The target was small ribosomal subunit protein uS17 from the Patescibacteria group.

Target sequence: MKQVTPQTPAAKPPHRRFSGEVVSVSGQKTVRVKVETIKMHPKYRKQYTTRKHFAVHDEKNAAQVGNVILFEECRPLSKTKRWRLIAVVK

Starting binder sequence: DEDLMDILINFLYNYYYKKPLSYRVKRFIRYFIRSAENAPYMKRSQLRYLEEKERKLEELLREVRSEREREVIRLMIEFVRVIYELLQ

The two are predicted to dock like this:
Amino acid sequence: MKQVTPQTPAAKPPHRRFSGEVVSVSGQKTVRVKVETIKMHPKYRKQYTTRKHFAVHDEKNAAQVGNVILFEECRPLSKTKRWRLIAVVK
Amino acid sequence: DEDLMDILINFLYNYYYKKPLSYRVKRFIRYFIRSAENAPYMKRSQLRYLEEKERKLEELLREVRSEREREVIRLMIEFVRVIYELLQ
């Protein structure tokens, strides 16, 4: 009988980036961001919608409710904060 | 960066499928999405591509009179500018 050890490929550190809309400012240097993803598969023609919320670190307090921002994955800044602001689009 | 272009495409899809936008603006967004899916792979070419798209959006903004649509077009322009800066 052949034993198979689970093999995880060597992964690059996740450095994923998203854009979303700021829905609230929670304390200093933290914003809550809603990300909606809507795609249409060219052949299927059915749209897909997902909605997620993120706690995003805003070091300079640059973002306000209603802004569209870009943010990226980073080292955990706290138990729940693993994302940081990289740009405010408006 | 390939994920920045994907972020742009997702952003454009949000407005392409949502109403109320006029047919002219939706058609522009549709062509923008198709063009972005086939955008140049090389960074230098991506920057020139984004410069062209910013110019075309500014032309559209001058023609569109609905304030709701103008706000959407302005947001697209700012999105393109931010992506351009992040790619440099």

Every structure and binding outcome described here was computed, and none was measured.

## Design 1

Three mutations were made in the binder's helix 1: D3→Q, N14→V and Y17→Q. D3 had formed a salt bridge with target R17, N14 had grazed target E36 and I38, and Y17 had packed against I38.

Predicted binding was stronger, and this design became the parent sequence. Q3 hydrogen-bonded to the backbone of target H15 and R17, V14 packed against I38, and Q17 only brushed target I38 and Q47. Binder D1 and L4 lost their contacts with target R17. The backbone bonds and the nonpolar valine may have outweighed the lost salt bridges, though no single mutation could be credited.

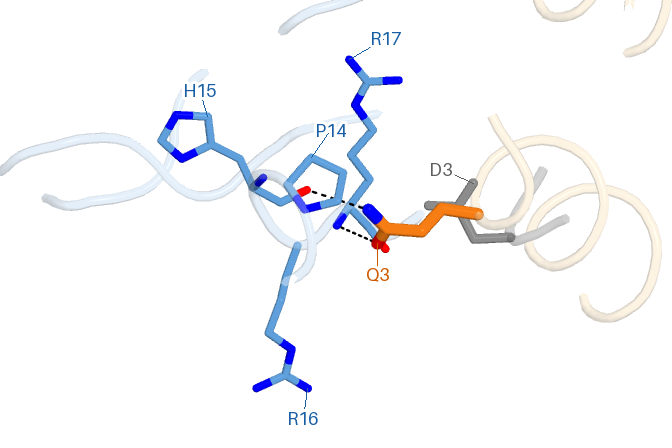
D3→Q beside target P14, H15, R16 and R17, with the old side chain in gray, the new one in orange and target residues in blue. Throughout, dashed lines are the polar contacts of just the one model drawn; the text follows the consensus of the predictions, so the two can differ.

## Design 2

Y16→L in helix 1 was combined with E78→K and V82→W in helix 4. Y16 had no lasting target contact, while E78 lay at the edge of target V89 and V82 packed against it.

Computed binding went down sharply, and no reliable complex emerged. Tryptophan may have been too bulky for the space beside V89, and lysine brought positive charge near target K90.

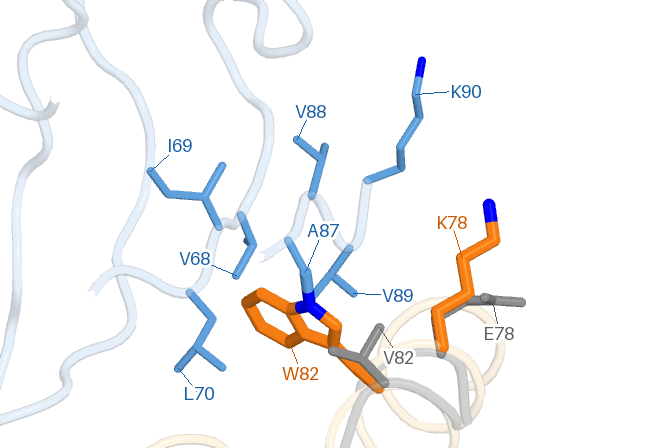
V82→W and E78→K with target V68, I69, L70 and A87 through K90.

## Design 3

Y16→H was paired with I83→E. The tyrosine had no regular partner on the target, and I83, in helix 4, lightly touched target L70.

The pair was predicted to diminish binding greatly, leaving the binder's placement uncertain. A carboxylate is costly to bury beside a leucine, so E83 was a plausible cause, although H16 was not ruled out.

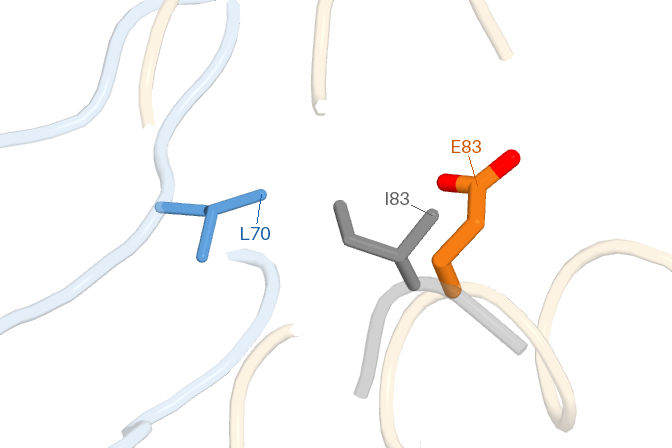
I83→E near target L70, with the variant overlaid on the parent's pose.

## Design 4

The mutations were I7→P in helix 1 and L86→A in helix 4. I7 had rested against target R17, and L86 had skimmed target L70 and I86.

Predicted binding was far weaker, with no dependable pose. Proline lacks the backbone NH needed for helical hydrogen bonding and probably disturbed helix 1. Alanine also removed most of a nonpolar side chain at the rim of the interface.

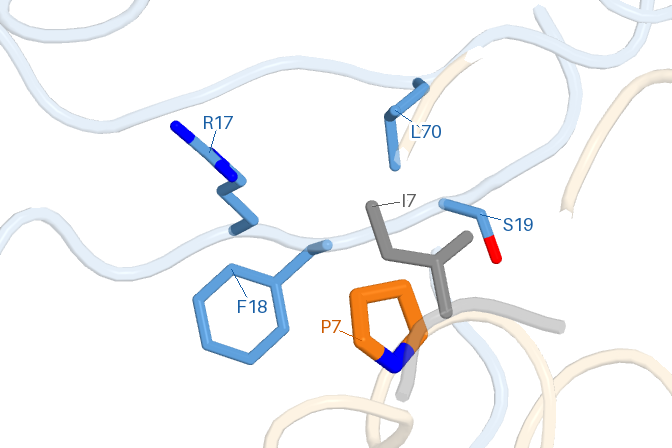
I7→P with target R17, F18, S19 and L70.

## Design 5

This design carried Q3→E and Q46→L. Q3 had hydrogen-bonded to the backbone of target H15 and R17, whereas Q46, in helix 3, had no persistent contact.

Computed binding fell steeply, and the binder could not be placed with confidence. Glutamate cannot donate hydrogen bonds as the glutamine amide does, which may have mattered, but the contacts did not explain so large a drop.

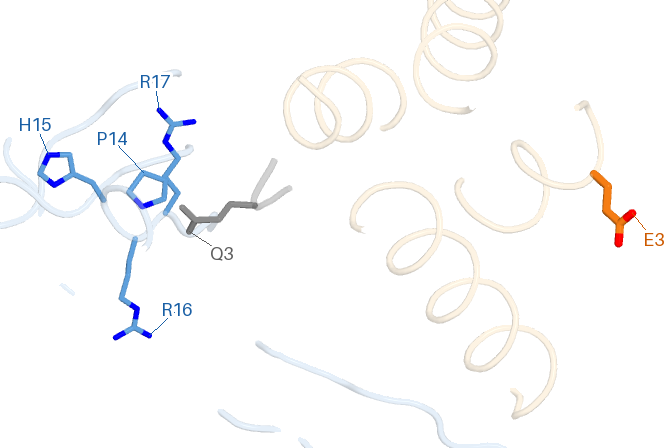
Q3→E superimposed on the parent's pose, next to target P14, H15, R16 and R17.

## Design 6

Y16→N was tested alongside E78→G. Y16 had made no consistent contact, and E78 had only grazed target V89.

Predicted binding was essentially unchanged, so the parent sequence was retained. N16 stayed off the target and G78 remained marginal to V89. Elsewhere, binder V14 packed against target E36, V82 against target L70, and Q17 hydrogen-bonded to target Q47. Neither original side chain appeared essential.

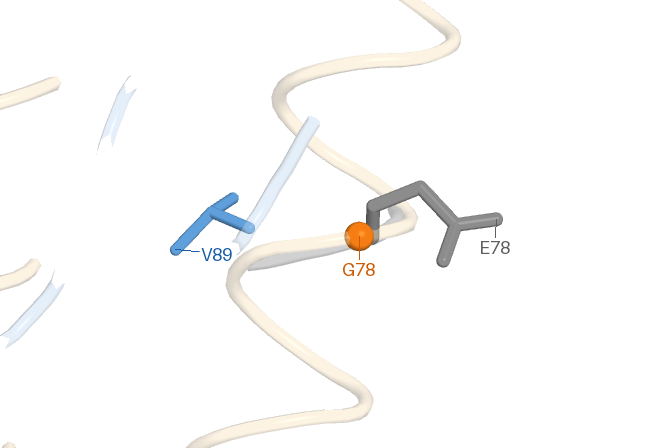
E78→G beside target V89.

## Design 7

Two helix 4 positions changed, through L75→R and F79→W. L75 had packed against target V68, and F79 had covered target S19, V68, L70 and V89.

Together they were predicted to diminish binding severely, and no trustworthy pose was found. Arginine put a charge against a largely nonpolar strand surface near target K90, while the larger indole may not have fitted where phenylalanine did. Either could have been responsible.

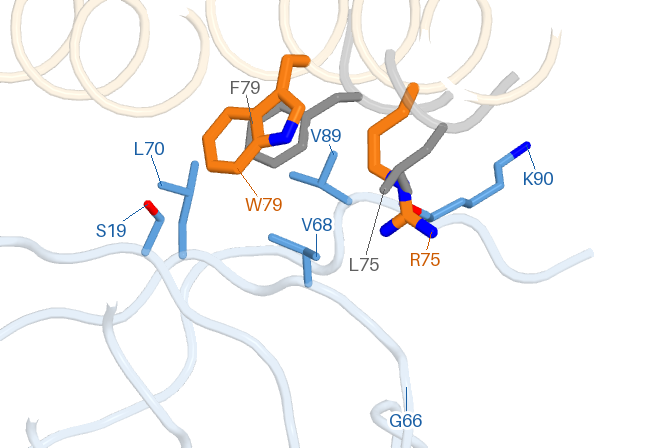
F79→W and L75→R with target S19, G66, V68, L70, V89 and K90.

## Design 8

N10→A and Y13→P in helix 1 came with L86→I in helix 4. N10 had hydrogen-bonded to the backbone of target E36 and leaned on target T37. Y13 had brushed target I38, and L86 had brushed target L70 and I86.

Predicted binding was much weaker, and the complex was poorly defined. Alanine could not replace the amide's bond to the target strand, and a mid-helix proline probably distorted helix 1. The share of the conservative L86→I was unknown.

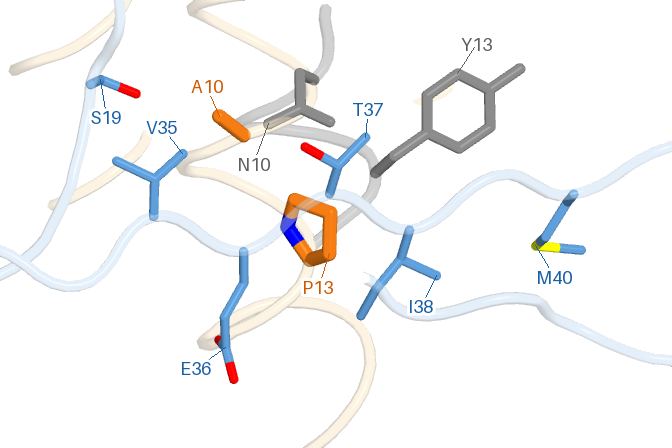
N10→A and Y13→P laid onto the parent's pose, with target S19, V35, E36, T37, I38 and M40.

## Design 9

The mutations were Y13→I, Q17→M and L75→Y. Binder Y13 and Q17 had both made glancing contact with target I38, Q17 also with target Q47, and L75 had sat against target V68.

Computed binding went down a long way. I13 and M17 nevertheless packed against I38, Y75 lay against target V68 and K90, and binder L86 packed against target I86. These contacts did not account for the loss, and showed that added packing need not improve a prediction.

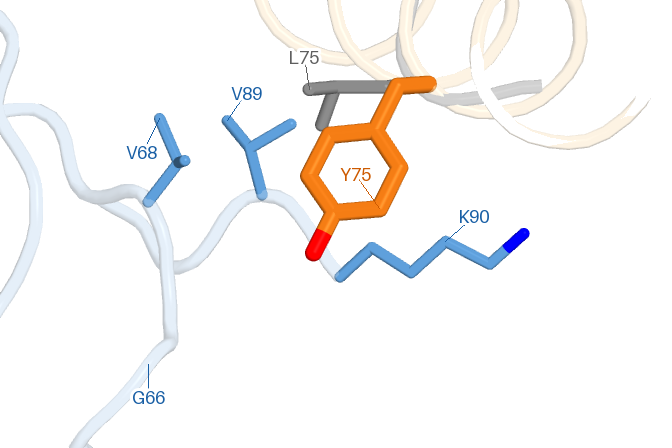
L75→Y among target G66, V68, V89 and K90.

## Design 10

Q3→F, Q17→V and L75→M were made together. Q3 had bonded to the backbone of target H15 and R17, binder Q17 had skirted target I38 and Q47, and L75 had packed against target V68.

Predicted binding was weaker. F3 had no stable contact, V17 packed against I38, and M75 shifted from V68 to target V89 and K90. Binder V14 and L86 gained packing against target E36 and I86, respectively. Phenylalanine's inability to make the backbone hydrogen bonds was one likely cost.

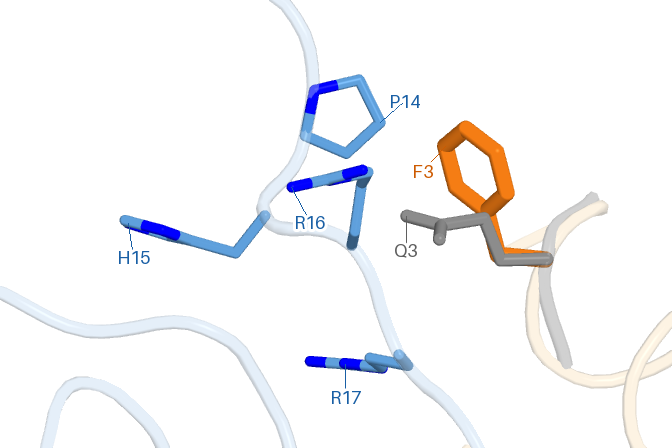
Q3→F with target P14, H15, R16 and R17.

## Design 11

Y13→M in helix 1 was paired with R74→E in helix 4. Y13 had only grazed target I38, and R74 had no lasting contact.

The pair was predicted to boost binding and was carried forward in the new parent sequence. M13 packed against I38, and E74 formed a salt bridge with target K90. Binder V14 and K18 also packed against target E36, and Q17 hydrogen-bonded to target Q47. Flexible methionine may have settled onto I38 more easily than the ring, while the charge reversal complemented K90. Their separate effects were not resolved.

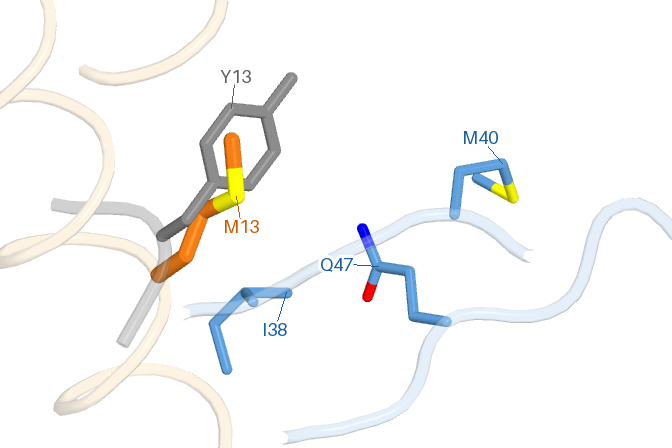
Y13→M with target I38, M40 and Q47.

## Design 12

Q3→E was combined with V82→A. In the parent sequence, Q3 bonded to the backbone of target H15 and R17 and lay against target R16 and R17, while V82 packed against target V89.

Computed binding went down. E3 kept the packing and the R17 backbone bond and added a salt bridge to R17, but lost the H15 bond. A82 only brushed target L70 and V89, and binder F79 came away from L70, though L4 and L86 gained packing against target R17 and I86, respectively. The lost bond and thinner nonpolar cover probably outweighed the gains. Since E3 allowed a pose here, it was unlikely to explain design 5 alone.

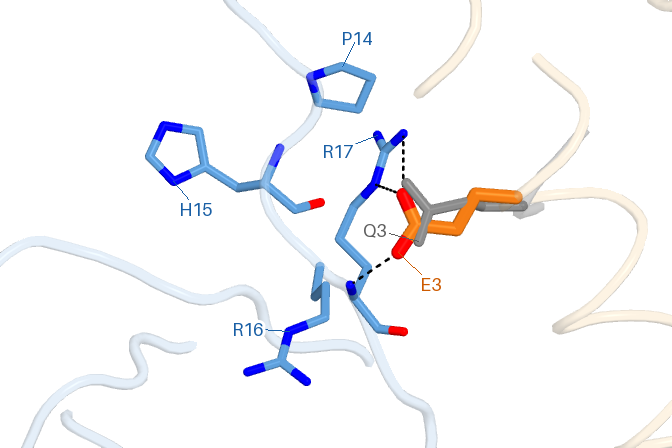
Q3→E alongside target P14, H15, R16 and R17.

## Design 13

This design carried Y15→F in helix 1 and I83→Y in helix 4. The old residues had lightly touched target V68 and L70, respectively.

Predicted binding was far weaker, and no credible pose remained. Y15→F removed only a hydroxyl, so crowding by the ring at position 83 seemed the likelier cause. Design 3 had also lost its pose with I83 replaced, although neither design isolated that position.

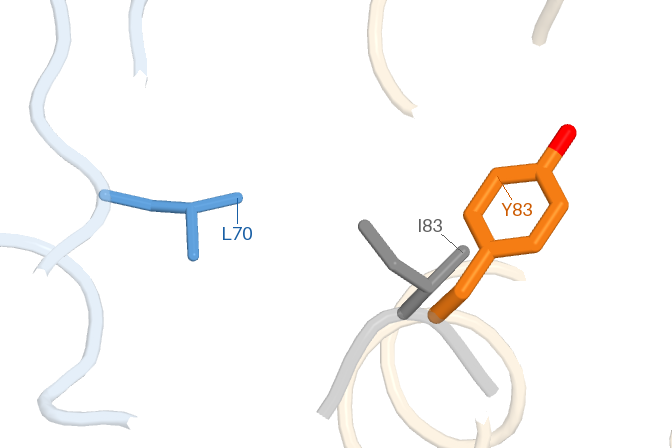
I83→Y near target L70, shown on the parent's pose.

## Design 14

The mutations were Q17→E and V82→Y. Binder Q17 had hydrogen-bonded to target Q47, and V82 had packed against target V89.

They were predicted to diminish binding heavily, and the binder's position became unreliable. As in design 2, an aromatic ring at position 82 may have overfilled a space suited to valine. The new charge at binder position 17 could also have contributed.

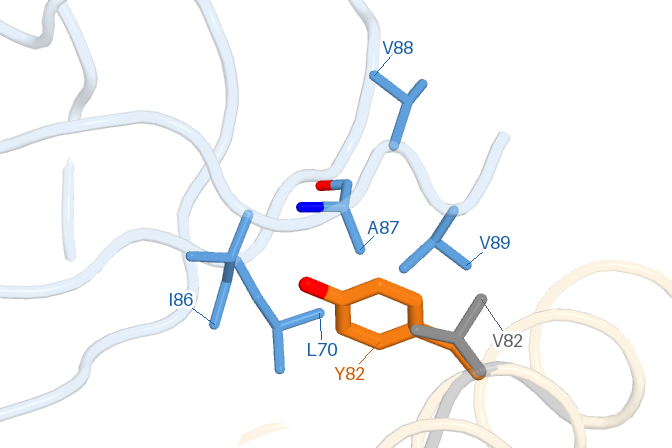
V82→Y overlaid on the parent's pose, with target L70, I86, A87, V88 and V89.

## Design 15

Y15→Q in helix 1 was accompanied by R81→K in helix 4. Y15 had skimmed target V68, and R81 had no regular target contact.

Computed binding went up, making this the parent sequence. Neither Q15 nor K81 held a contact with the target, and binder Q17 lost its hydrogen bond to target Q47. The contacts offered no explanation for the gain, which may have come from within the binder's own fold.

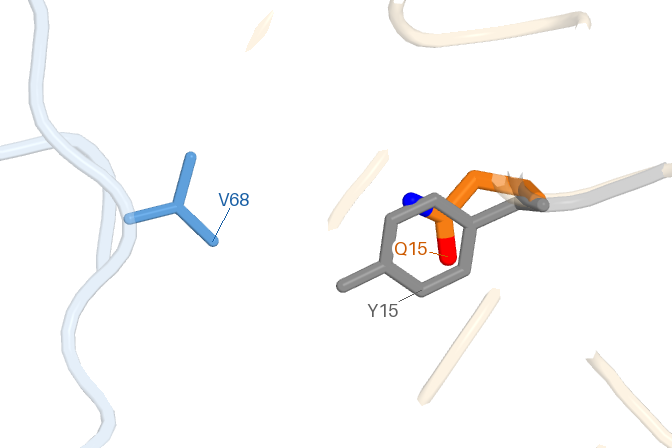
Y15→Q near target V68.

## Design 16

E78→L and V82→Y altered neighboring turns of helix 4. Both old residues had packed against target V89 in the parent sequence.

Predicted binding was much weaker, with no well-defined complex. Every design with an aromatic residue at position 82 had lost its pose, whatever accompanied it, which strengthened the case for crowding there. Position 78 had tolerated glycine, but the effect of leucine remained unknown.

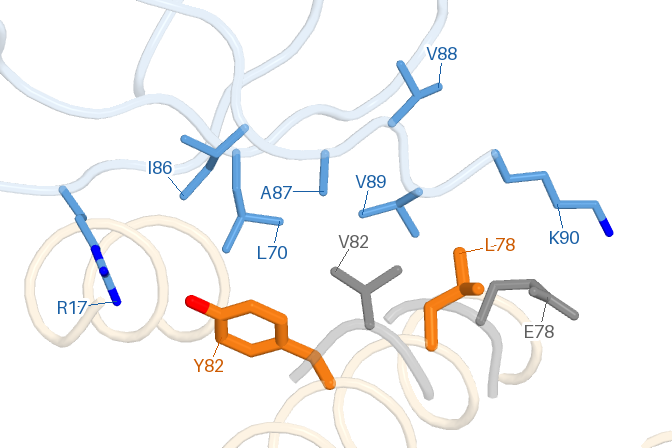
V82→Y and E78→L superimposed on the parent's pose, with target R17, L70 and I86 through K90.

## Design 17

Y49→L and E59→R both lay in helix 3, where neither old residue had a persistent target contact.

Computed binding stayed about level, and the mutations were not kept. L49 and R59 also stayed off the target, while binder I7 gained packing against target F18 and Q3 lost its packing against target R17. Helix 3 probably tolerated the changes because it lay outside the interface.

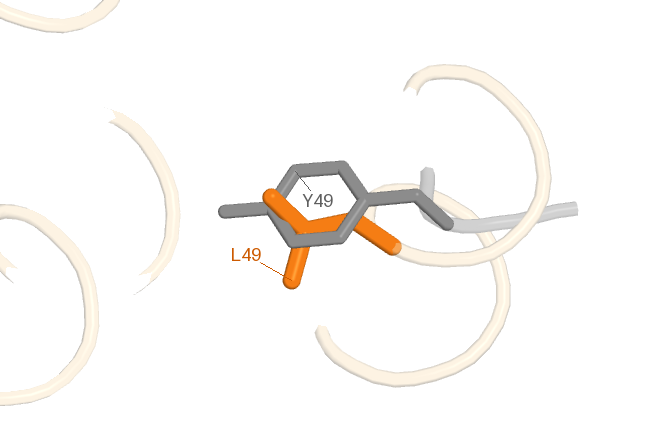
Y49→L, with no target residue near enough to be drawn.

## Final sequence

Design 15 was the best overall, with a confidently modelled interface and far stronger predicted binding than the starting binder. It carried D3→Q, Y13→M, N14→V, Y15→Q, Y17→Q, R74→E and R81→K.

Final binder sequence: DEQLMDILINFLMVQYQKKPLSYRVKRFIRYFIRSAENAPYMKRSQLRYLEEKERKLEELLREVRSEREREVIELMIEFVKVIYELLQ

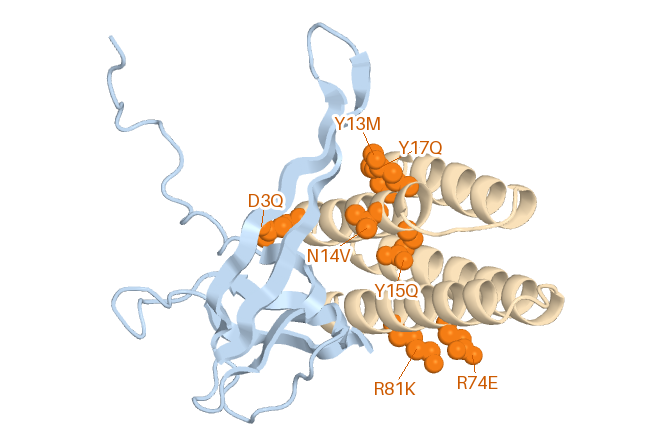
The final complex, with the target in pale blue, the binder in pale orange and side chains that differ from the start as orange spheres.

## What the predictions favored

On helix 1, the predictions favored amides that bonded to the target backbone: Q3 to target H15 and R17, and N10 to target E36 and I38. Nonpolar side chains supplied the packing, with I7 against target R17 and M13 and V14 against target I38, while K18 paired with target E36.

On helix 4, they favored F79 over target S19, V68, L70 and V89, flanked by L75 against V68 and a compact V82 against V89. An acidic E74 complemented target K90. E78 also touched V89 but appeared less essential.

The changes to avoid, all judged from combined mutations, were proline in helix 1, loss of the amides at binder positions 3 and 10, aromatic residues or alanine at 82, tryptophan at 79, and replacement of L75 or I83. Extra nonpolar contact or an added salt bridge did not by itself ensure stronger predicted binding.